# Fitting a nanobody to a mixed surface on a bacterial response regulator

A site that sets nonpolar side chains beside charged ones poses two chemical problems at once. A binder has to cover the greasy surface closely while leaving nearby polar groups either a partner or access to water. The target here, from a bacterial response regulator with a CheY-like receiver domain and a helix-turn-helix DNA-binding domain, offered such a site: valines, alanines, a leucine and a tryptophan, with acidic residues alongside.

Target sequence: MDAWHLIWHDLQNWLHRKRLFAMDLEAYRALHLVAERQQRSPGEVASQLFEQAAQEQDAQAWTLRCWEHLSPRQKQITAHICRGDSNRQMALQLNISQTTVKSHVEIILRKFGVGNRVALRVLLSPWDLSAYL

Starting nanobody sequence: QVQLVETGGGLVQPGGSLRLSCTASGFTRRINVMTWYRQAPGKQRELVAVIATGNGRTNYTDSVRGRFTISRDNTKNMVYLQMNSLKPEDTAVYYCNVNGNTSWGQGTQVTVSS

Structure prediction before any mutation:
Amino acid sequence: MDAWHLIWHDLQNWLHRKRLFAMDLEAYRALHLVAERQQRSPGEVASQLFEQAAQEQDAQAWTLRCWEHLSPRQKQITAHICRGDSNRQMALQLNISQTTVKSHVEIILRKFGVGNRVALRVLLSPWDLSAYL
Amino acid sequence: QVQLVETGGGLVQPGGSLRLSCTASGFTRRINVMTWYRQAPGKQRELVAVIATGNGRTNYTDSVRGRFTISRDNTKNMVYLQMNSLKPEDTAVYYCNVNGNTSWGQGTQVTVSS
């Protein structure tokens, strides 16, 4: 691709960074109120809100896939972690050794891409896991 | 390779405020969780605050709850720690971490003294 094609390609990408679409008047009014309160343009606020919602949906889908790859025992252990149970409490309730619990906890943390139990509880905090207790 | 850079530390009087920043780069995988830790001299590194990047939910160790606020910006790879009502016991080196990565940055020193 010669230099002129690269320049035109970059210009077209720049021009296409923004798109127009219609929205309901009530939604537009709500967006305007938020933008005025934040002292920002409606376009900035709208772009931020959509980006945040898309990121949240992607995170939820990924988190659900991680959950689906857990074994039945690991789902139980995850529910106990989210309740705040210690390895000892889990071992007693699940009738397994603390060493076995620790091994499962390490695997669960890796599968969710977190470094500790607190992080896992934050990641899964919207979930009701009581059925697995 | 993951690189973590903490900034914003300094010397402040009790009751003062600081805002720490963390920049993470070199990631090829999704960032799910960002955390702040701290380590005072002679003590173990302790968790301070955590944020899940997708849902924005947070948690804090009890000693900082209500005084510190963890946040992220829309650029994905930056995390902040707003520290208000600072106390001498908050004196420590503060480190950020991403996804429980085993690599650590140099940290940023926070010193609270009169």

Numbering runs sequentially along each chain and follows no antibody scheme. All structures and all effects on binding came from computation, and none was measured.

At the start, the nanobody's CDR1 lay against the target's helix around W62 and also reached V114. CDR2 and the framework covered the target's stretch from N116 to P126, while nanobody N74 met target Q48 and Q52. Each variant was compared with its parent, the best design up to that point.

## A52I

Nanobody A52, in CDR2, rested against target V122. Replacing it with isoleucine was predicted to be severely damaging, and the variant had no reliable binding pose. A larger, branched side chain may have been hard to accommodate with this parent sitting as it did. The mutation was dropped.

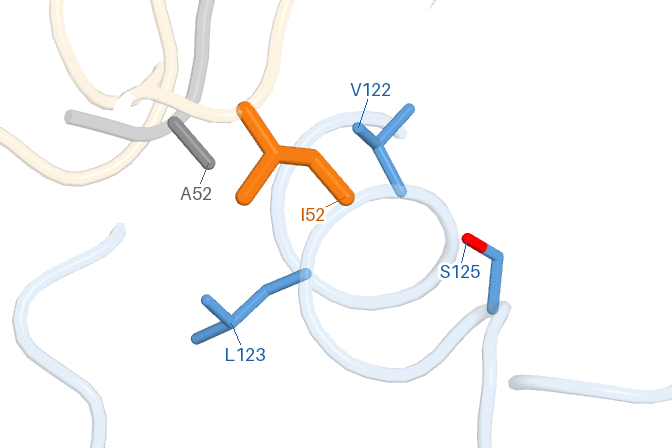
A52I near target V122, L123 and S125, with the old side chain in gray, the new one in orange and target residues in blue. Here and below, any dashes link polar atoms that lie close in one sampled model; the discussion ignores those that don't recur across predictions.

## G54A

In CDR2, nanobody G54 only grazed target Q55, E56 and A59. Alanine was predicted to be tolerated, with essentially no change. It made contact with target A59, suggesting room for a methyl group but little to gain from one. The parent kept its glycine.

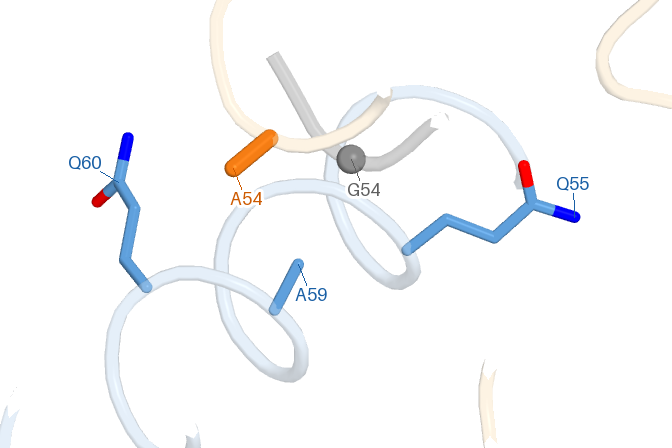
G54A beside target Q55, A59 and Q60.

## V50L+R57Y+N99L

Nanobody V50 lay against target A119 and V122. Also in CDR2, R57 hydrogen-bonded to target S125 and leaned on P126, while N99 in CDR3 skimmed target G113, V114 and G115. The combination was predicted to be highly damaging and was discarded. No convincing complex emerged. Crowding at position 50 and loss of the arginine were both plausible causes, but no mutation could be singled out.

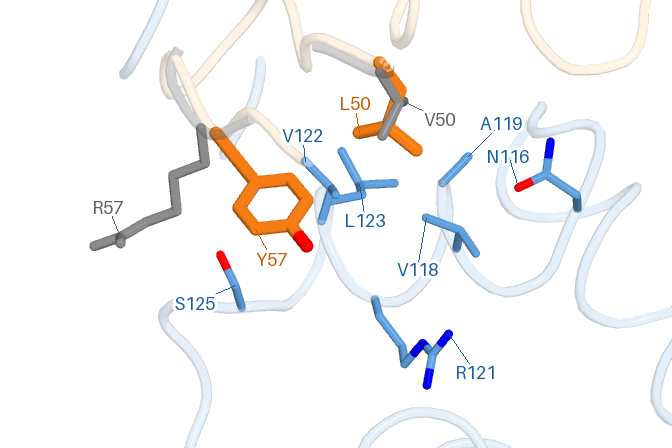
R57Y and V50L, laid onto the parent's pose, near target V118, A119, V122, L123 and S125.

## N55D

Nanobody N55, in CDR2, had only glancing contact with target V122, L123 and P126. Aspartate has almost the same shape, yet it was predicted to be severely damaging and left the pose uncertain. A negative charge may have been costly so near nonpolar side chains, which cannot replace the water a carboxylate loses. The parent was unchanged.

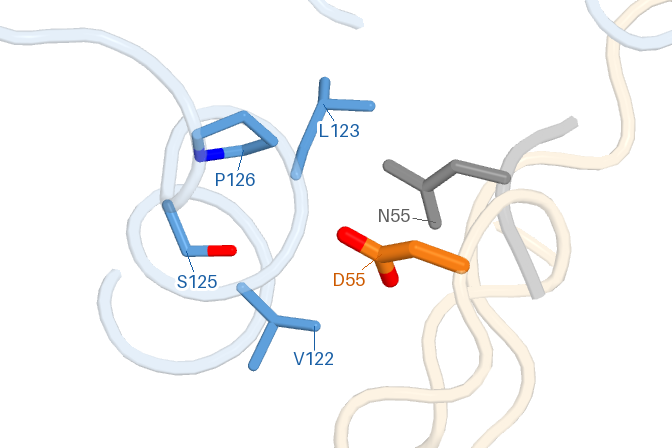
N55D with target V122, L123, S125 and P126.

## R30Q+V33I+G54A

In CDR1, nanobody R30 lay across target D58, A59 and W62, and V33 touched target V114. Nanobody G54 brushed the target's helix near A59. Together, the mutations were predicted to be very damaging, with no dependable pose, and none was kept. Since G54A alone had been tolerated, suspicion fell on R30Q, V33I or an interaction among the changes.

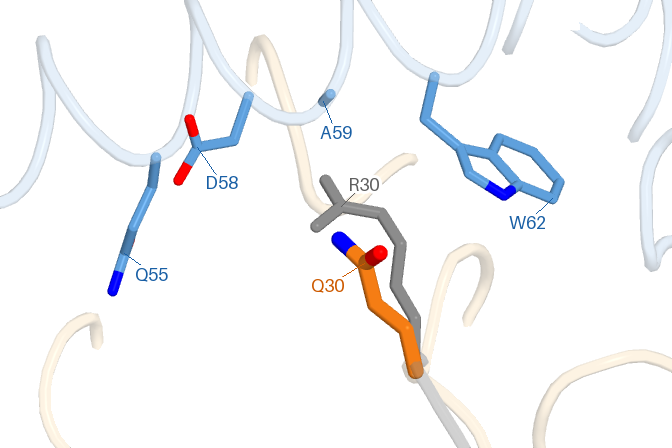
R30Q, superimposed on the parent's pose, beside target Q55, D58, A59 and W62.

## R57Q

This mutation altered only nanobody R57, the partner of target S125 and P126. Glutamine was predicted to be severely damaging, and the nanobody could not be placed with confidence. Although glutamine can form hydrogen bonds, it is shorter and uncharged, so arginine's reach or charge probably mattered. The arginine stayed.

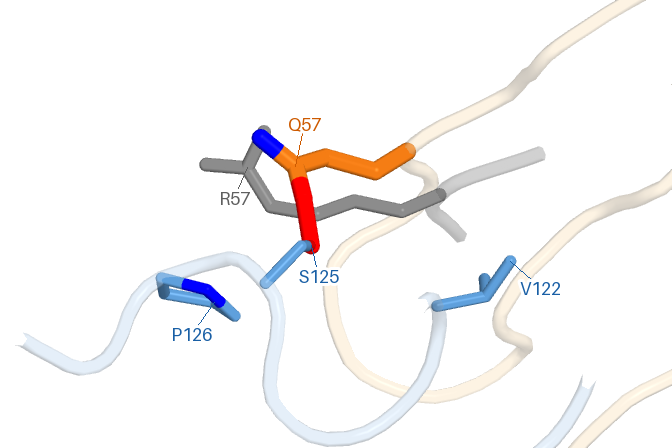
R57Q next to target V122, S125 and P126.

## N99S

Nanobody N99 sat at the edge of the target's G113 to G115 loop, hardly touching it. The change to serine was predicted to be highly damaging and was rejected. The model gave no trustworthy pose, and such faint original contacts did not explain why. The asparagine may have helped to shape CDR3.

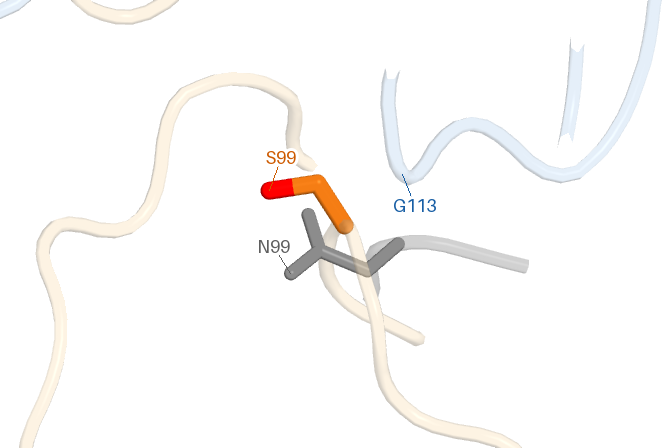
N99S near target G113.

## N32D

In CDR1, nanobody N32 rested on target W62. Aspartate here was predicted to be severely damaging, with no settled binding arrangement. The electron-rich face of a tryptophan ring generally suits a neutral amide better than a carboxylate, which may account for the result. Asparagine was retained.

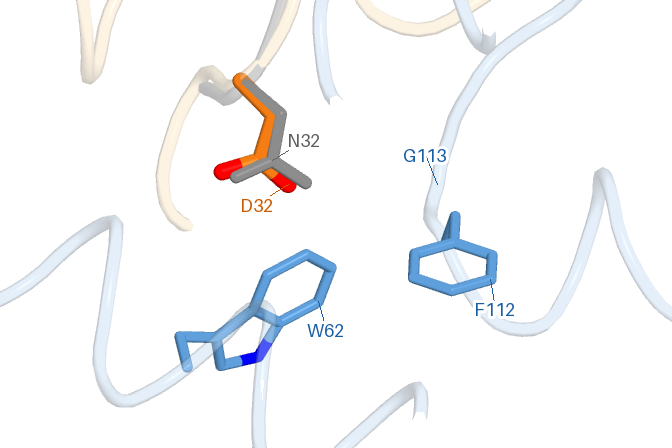
N32D, placed on the parent's pose, with target W62, F112 and G113.

## G100Y

Nanobody G100, in CDR3, made only slight contact with target G115. Introducing tyrosine was predicted to be very damaging, and no credible pose was found. The bulky ring may have lacked room against the target's loop. The starting design remained the parent.

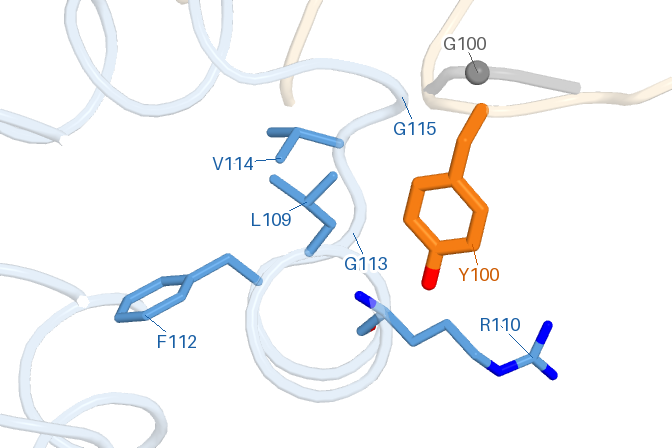
G100Y, overlaid on the parent's pose, near target F112, G113, V114 and G115.

## R30H+N55L+G100D

Nanobody R30 spanned target D58, A59 and W62. Nanobody N55 lightly touched target V122, L123 and P126, and G100 just reached target G115. This combination was predicted to be advantageous and became the new parent.

Nanobody H30 kept only a faint contact with target W62, while L55 now lay against target E56. Nanobody D100 met target G113 and V114 and formed a backbone-to-backbone hydrogen bond with G113. Closer engagement of that loop could have helped, though the bond did not involve the aspartate's charge. Leucine could also have covered the nonpolar stem of the glutamate. Because the mutations arrived together, none could claim the credit alone.

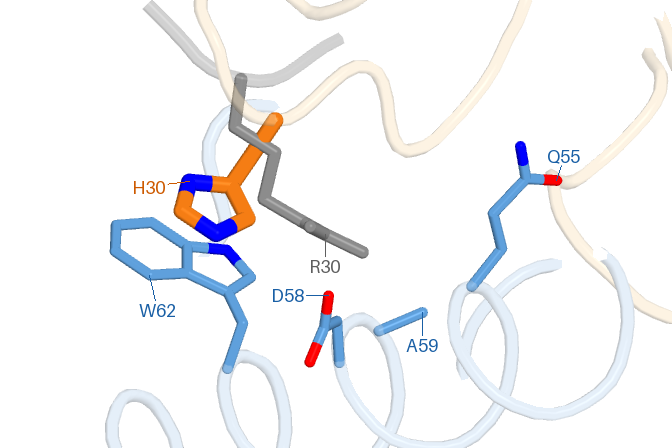
R30H beside target Q55, D58, A59 and W62.

## V50M

In the starting pose, nanobody V50 had sat against target A119 and V122. Methionine was predicted to be severely damaging and was not adopted. The variant lacked a reliable pose. Like the earlier leucine, methionine is nonpolar but longer than valine, so limited space was a reasonable inference.

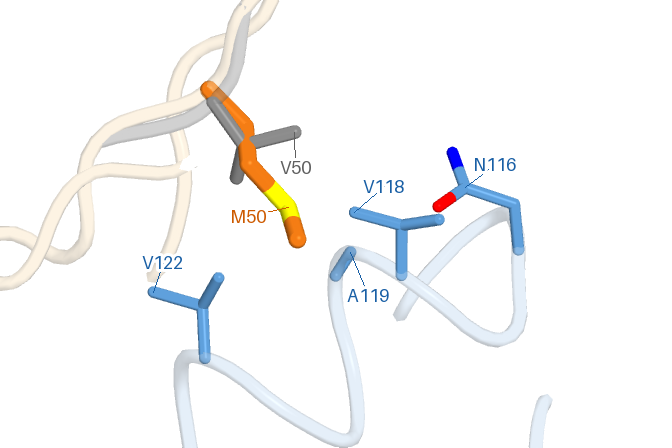
V50M, laid onto the parent's pose, among target N116, V118, A119 and V122.

## A52I with H30, L55 and D100 present

Nanobody A52, whose contact had been target V122, was again changed to isoleucine. In this parent the mutation was predicted to be advantageous, and it was carried forward.

Nanobody I52 reached both V122 and L123 of the target, and the pose shifted. Nanobody H30 gained contact and a hydrogen bond with target D58, and I31 met target A59. In exchange, nanobody V33 left target V114, V50 left target V122, and Y37 lost its hydrogen bond to target N116. The three intervening mutations had probably made available a pose in which isoleucine could cover more nonpolar surface. The same substitution had thus given opposite results in two parents.

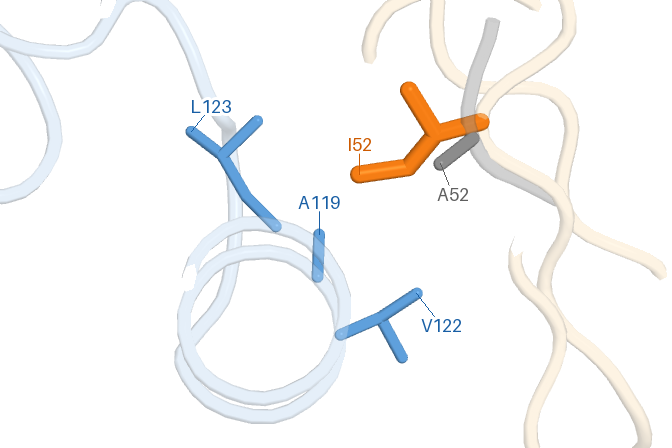
A52I with target A119, V122 and L123.

## I31L

Nanobody I31, in CDR1, bridged target A59, W62 and L123. Its isomer leucine was predicted to be tolerated, leaving binding about the same. L31 kept target W62 and L123 but not A59, and nanobody H30 no longer lay closely against target D58. Either branching pattern apparently served this nonpolar spot. The parent kept isoleucine.

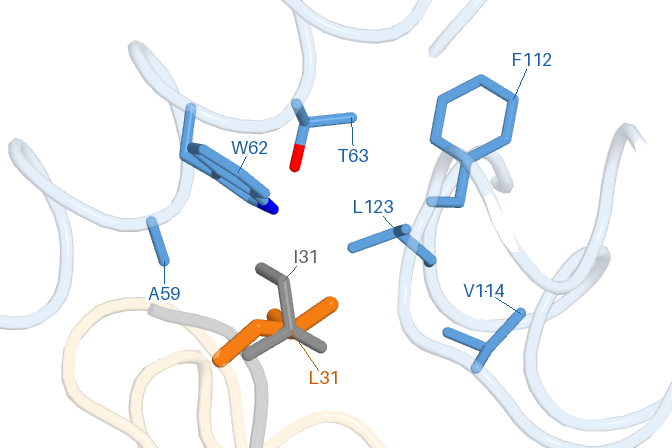
I31L among target A59, W62, T63, F112, V114 and L123.

## H30F

Nanobody H30 contacted target D58 and W62 and hydrogen-bonded to D58. Phenylalanine was predicted to be highly damaging, and no well-defined complex resulted. It offered an aromatic ring but no side-chain hydrogen-bond donor, which probably suited the neighboring carboxylate poorly. Histidine stayed.

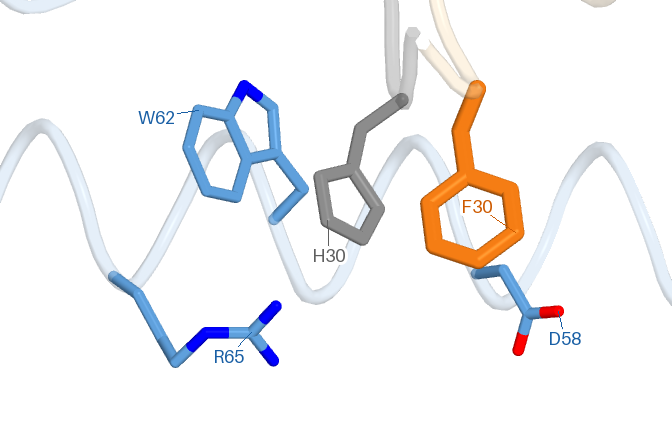
H30F near target D58, W62 and R65.

## R57E

Nanobody R57 now lay along target V122 and P126 and hydrogen-bonded to the backbone of target L123. Reversing its charge was predicted to be severely damaging, leaving no reliable pose, so arginine was kept. Glutamate cannot ordinarily donate a hydrogen bond to a backbone carbonyl. Together with R57Q, this suggested a need for a long, positively charged donor at the end of the target's helix.

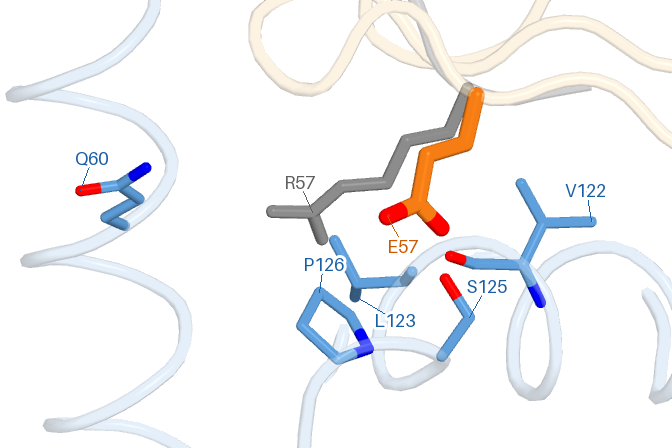
R57E, superimposed on the parent's pose, with target V122, L123, S125 and P126.

## N59D

Nanobody N59, in CDR2, touched target V122. Aspartate was predicted to be advantageous, and this variant became the parent. D59 touched the same valine, so the contacts did not explain the gain. A longer-range electrostatic effect was possible, but remained a guess.

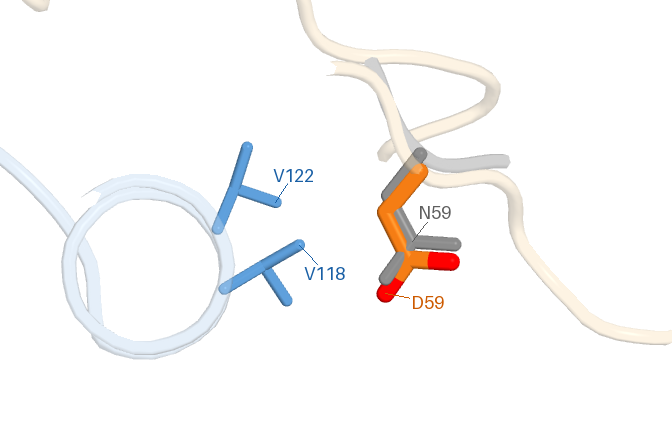
N59D beside target V118 and V122.

## I52V

Nanobody I52 covered target V122 and L123. Trimming it to valine was predicted to be damaging, though less so than the earlier losses. V52 still reached both target residues, but contact between nanobody H30 and target D58 loosened. Isoleucine's extra carbon may have filled the space better and helped maintain the pose. It was retained.

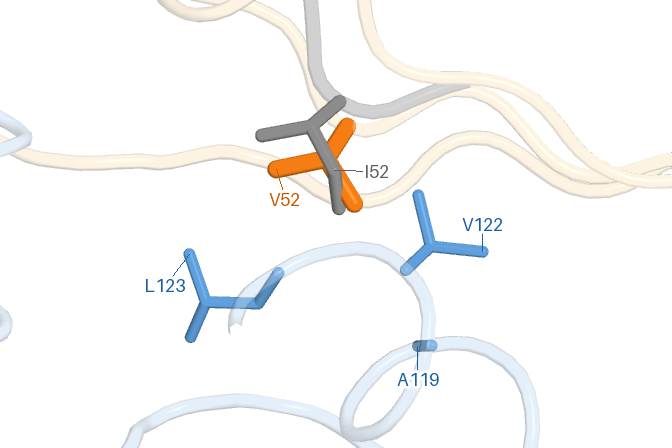
I52V with target A119, V122 and L123.

## The resulting design

The best design carried R30H+A52I+N55L+N59D+G100D. It was predicted to bind far better than the starting nanobody, although confidence in its modelled interface was only moderate.

Final nanobody sequence: QVQLVETGGGLVQPGGSLRLSCTASGFTRHINVMTWYRQAPGKQRELVAVIITGLGRTDYTDSVRGRFTISRDNTKNMVYLQMNSLKPEDTAVYYCNVNDNTSWGQGTQVTVSS

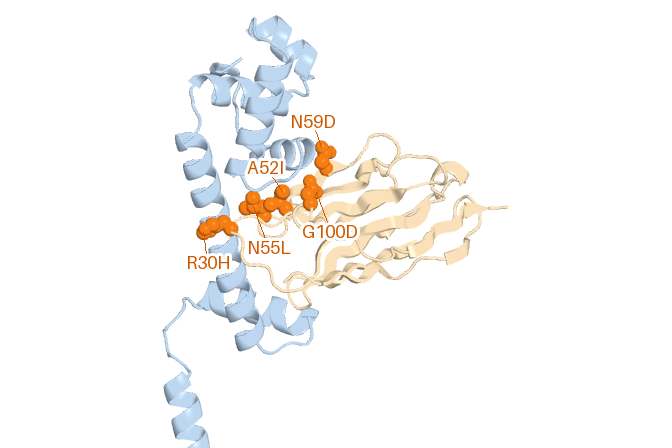
The final complex, with the target in pale blue, the nanobody in pale orange and side chains that differ from the start as orange spheres.

## What the predictions favor on this target

The predictions favored fitted aliphatic side chains over the target's nonpolar patch. Nanobody I31 covered target A59, W62 and L123, and leucine served about as well. Nanobody I52 covered target V122 and L123, but was advantageous only once H30, L55 and D100 were present. Nanobody V33, L47 and V50 completed the cover over target V114, V118 and A119.

At the rim, the predictions favored hydrogen-bond donors: nanobody H30 for target D58, and R57 for the backbone of target L123. Nanobody L55, against target E56 and A59, and D100, against target G115, were supported only as part of a group. Aspartate was preferred to asparagine at nanobody position 59, for unclear reasons.

In the parents tested, the nanobody changes to avoid were a longer side chain at 50, tyrosine at 100, phenylalanine at 30, serine at 99, aspartate at 32 or 55, and any tested replacement of R57. Overall, the models favored a snug nonpolar center, with donors placed to meet the target's acidic and backbone groups around it.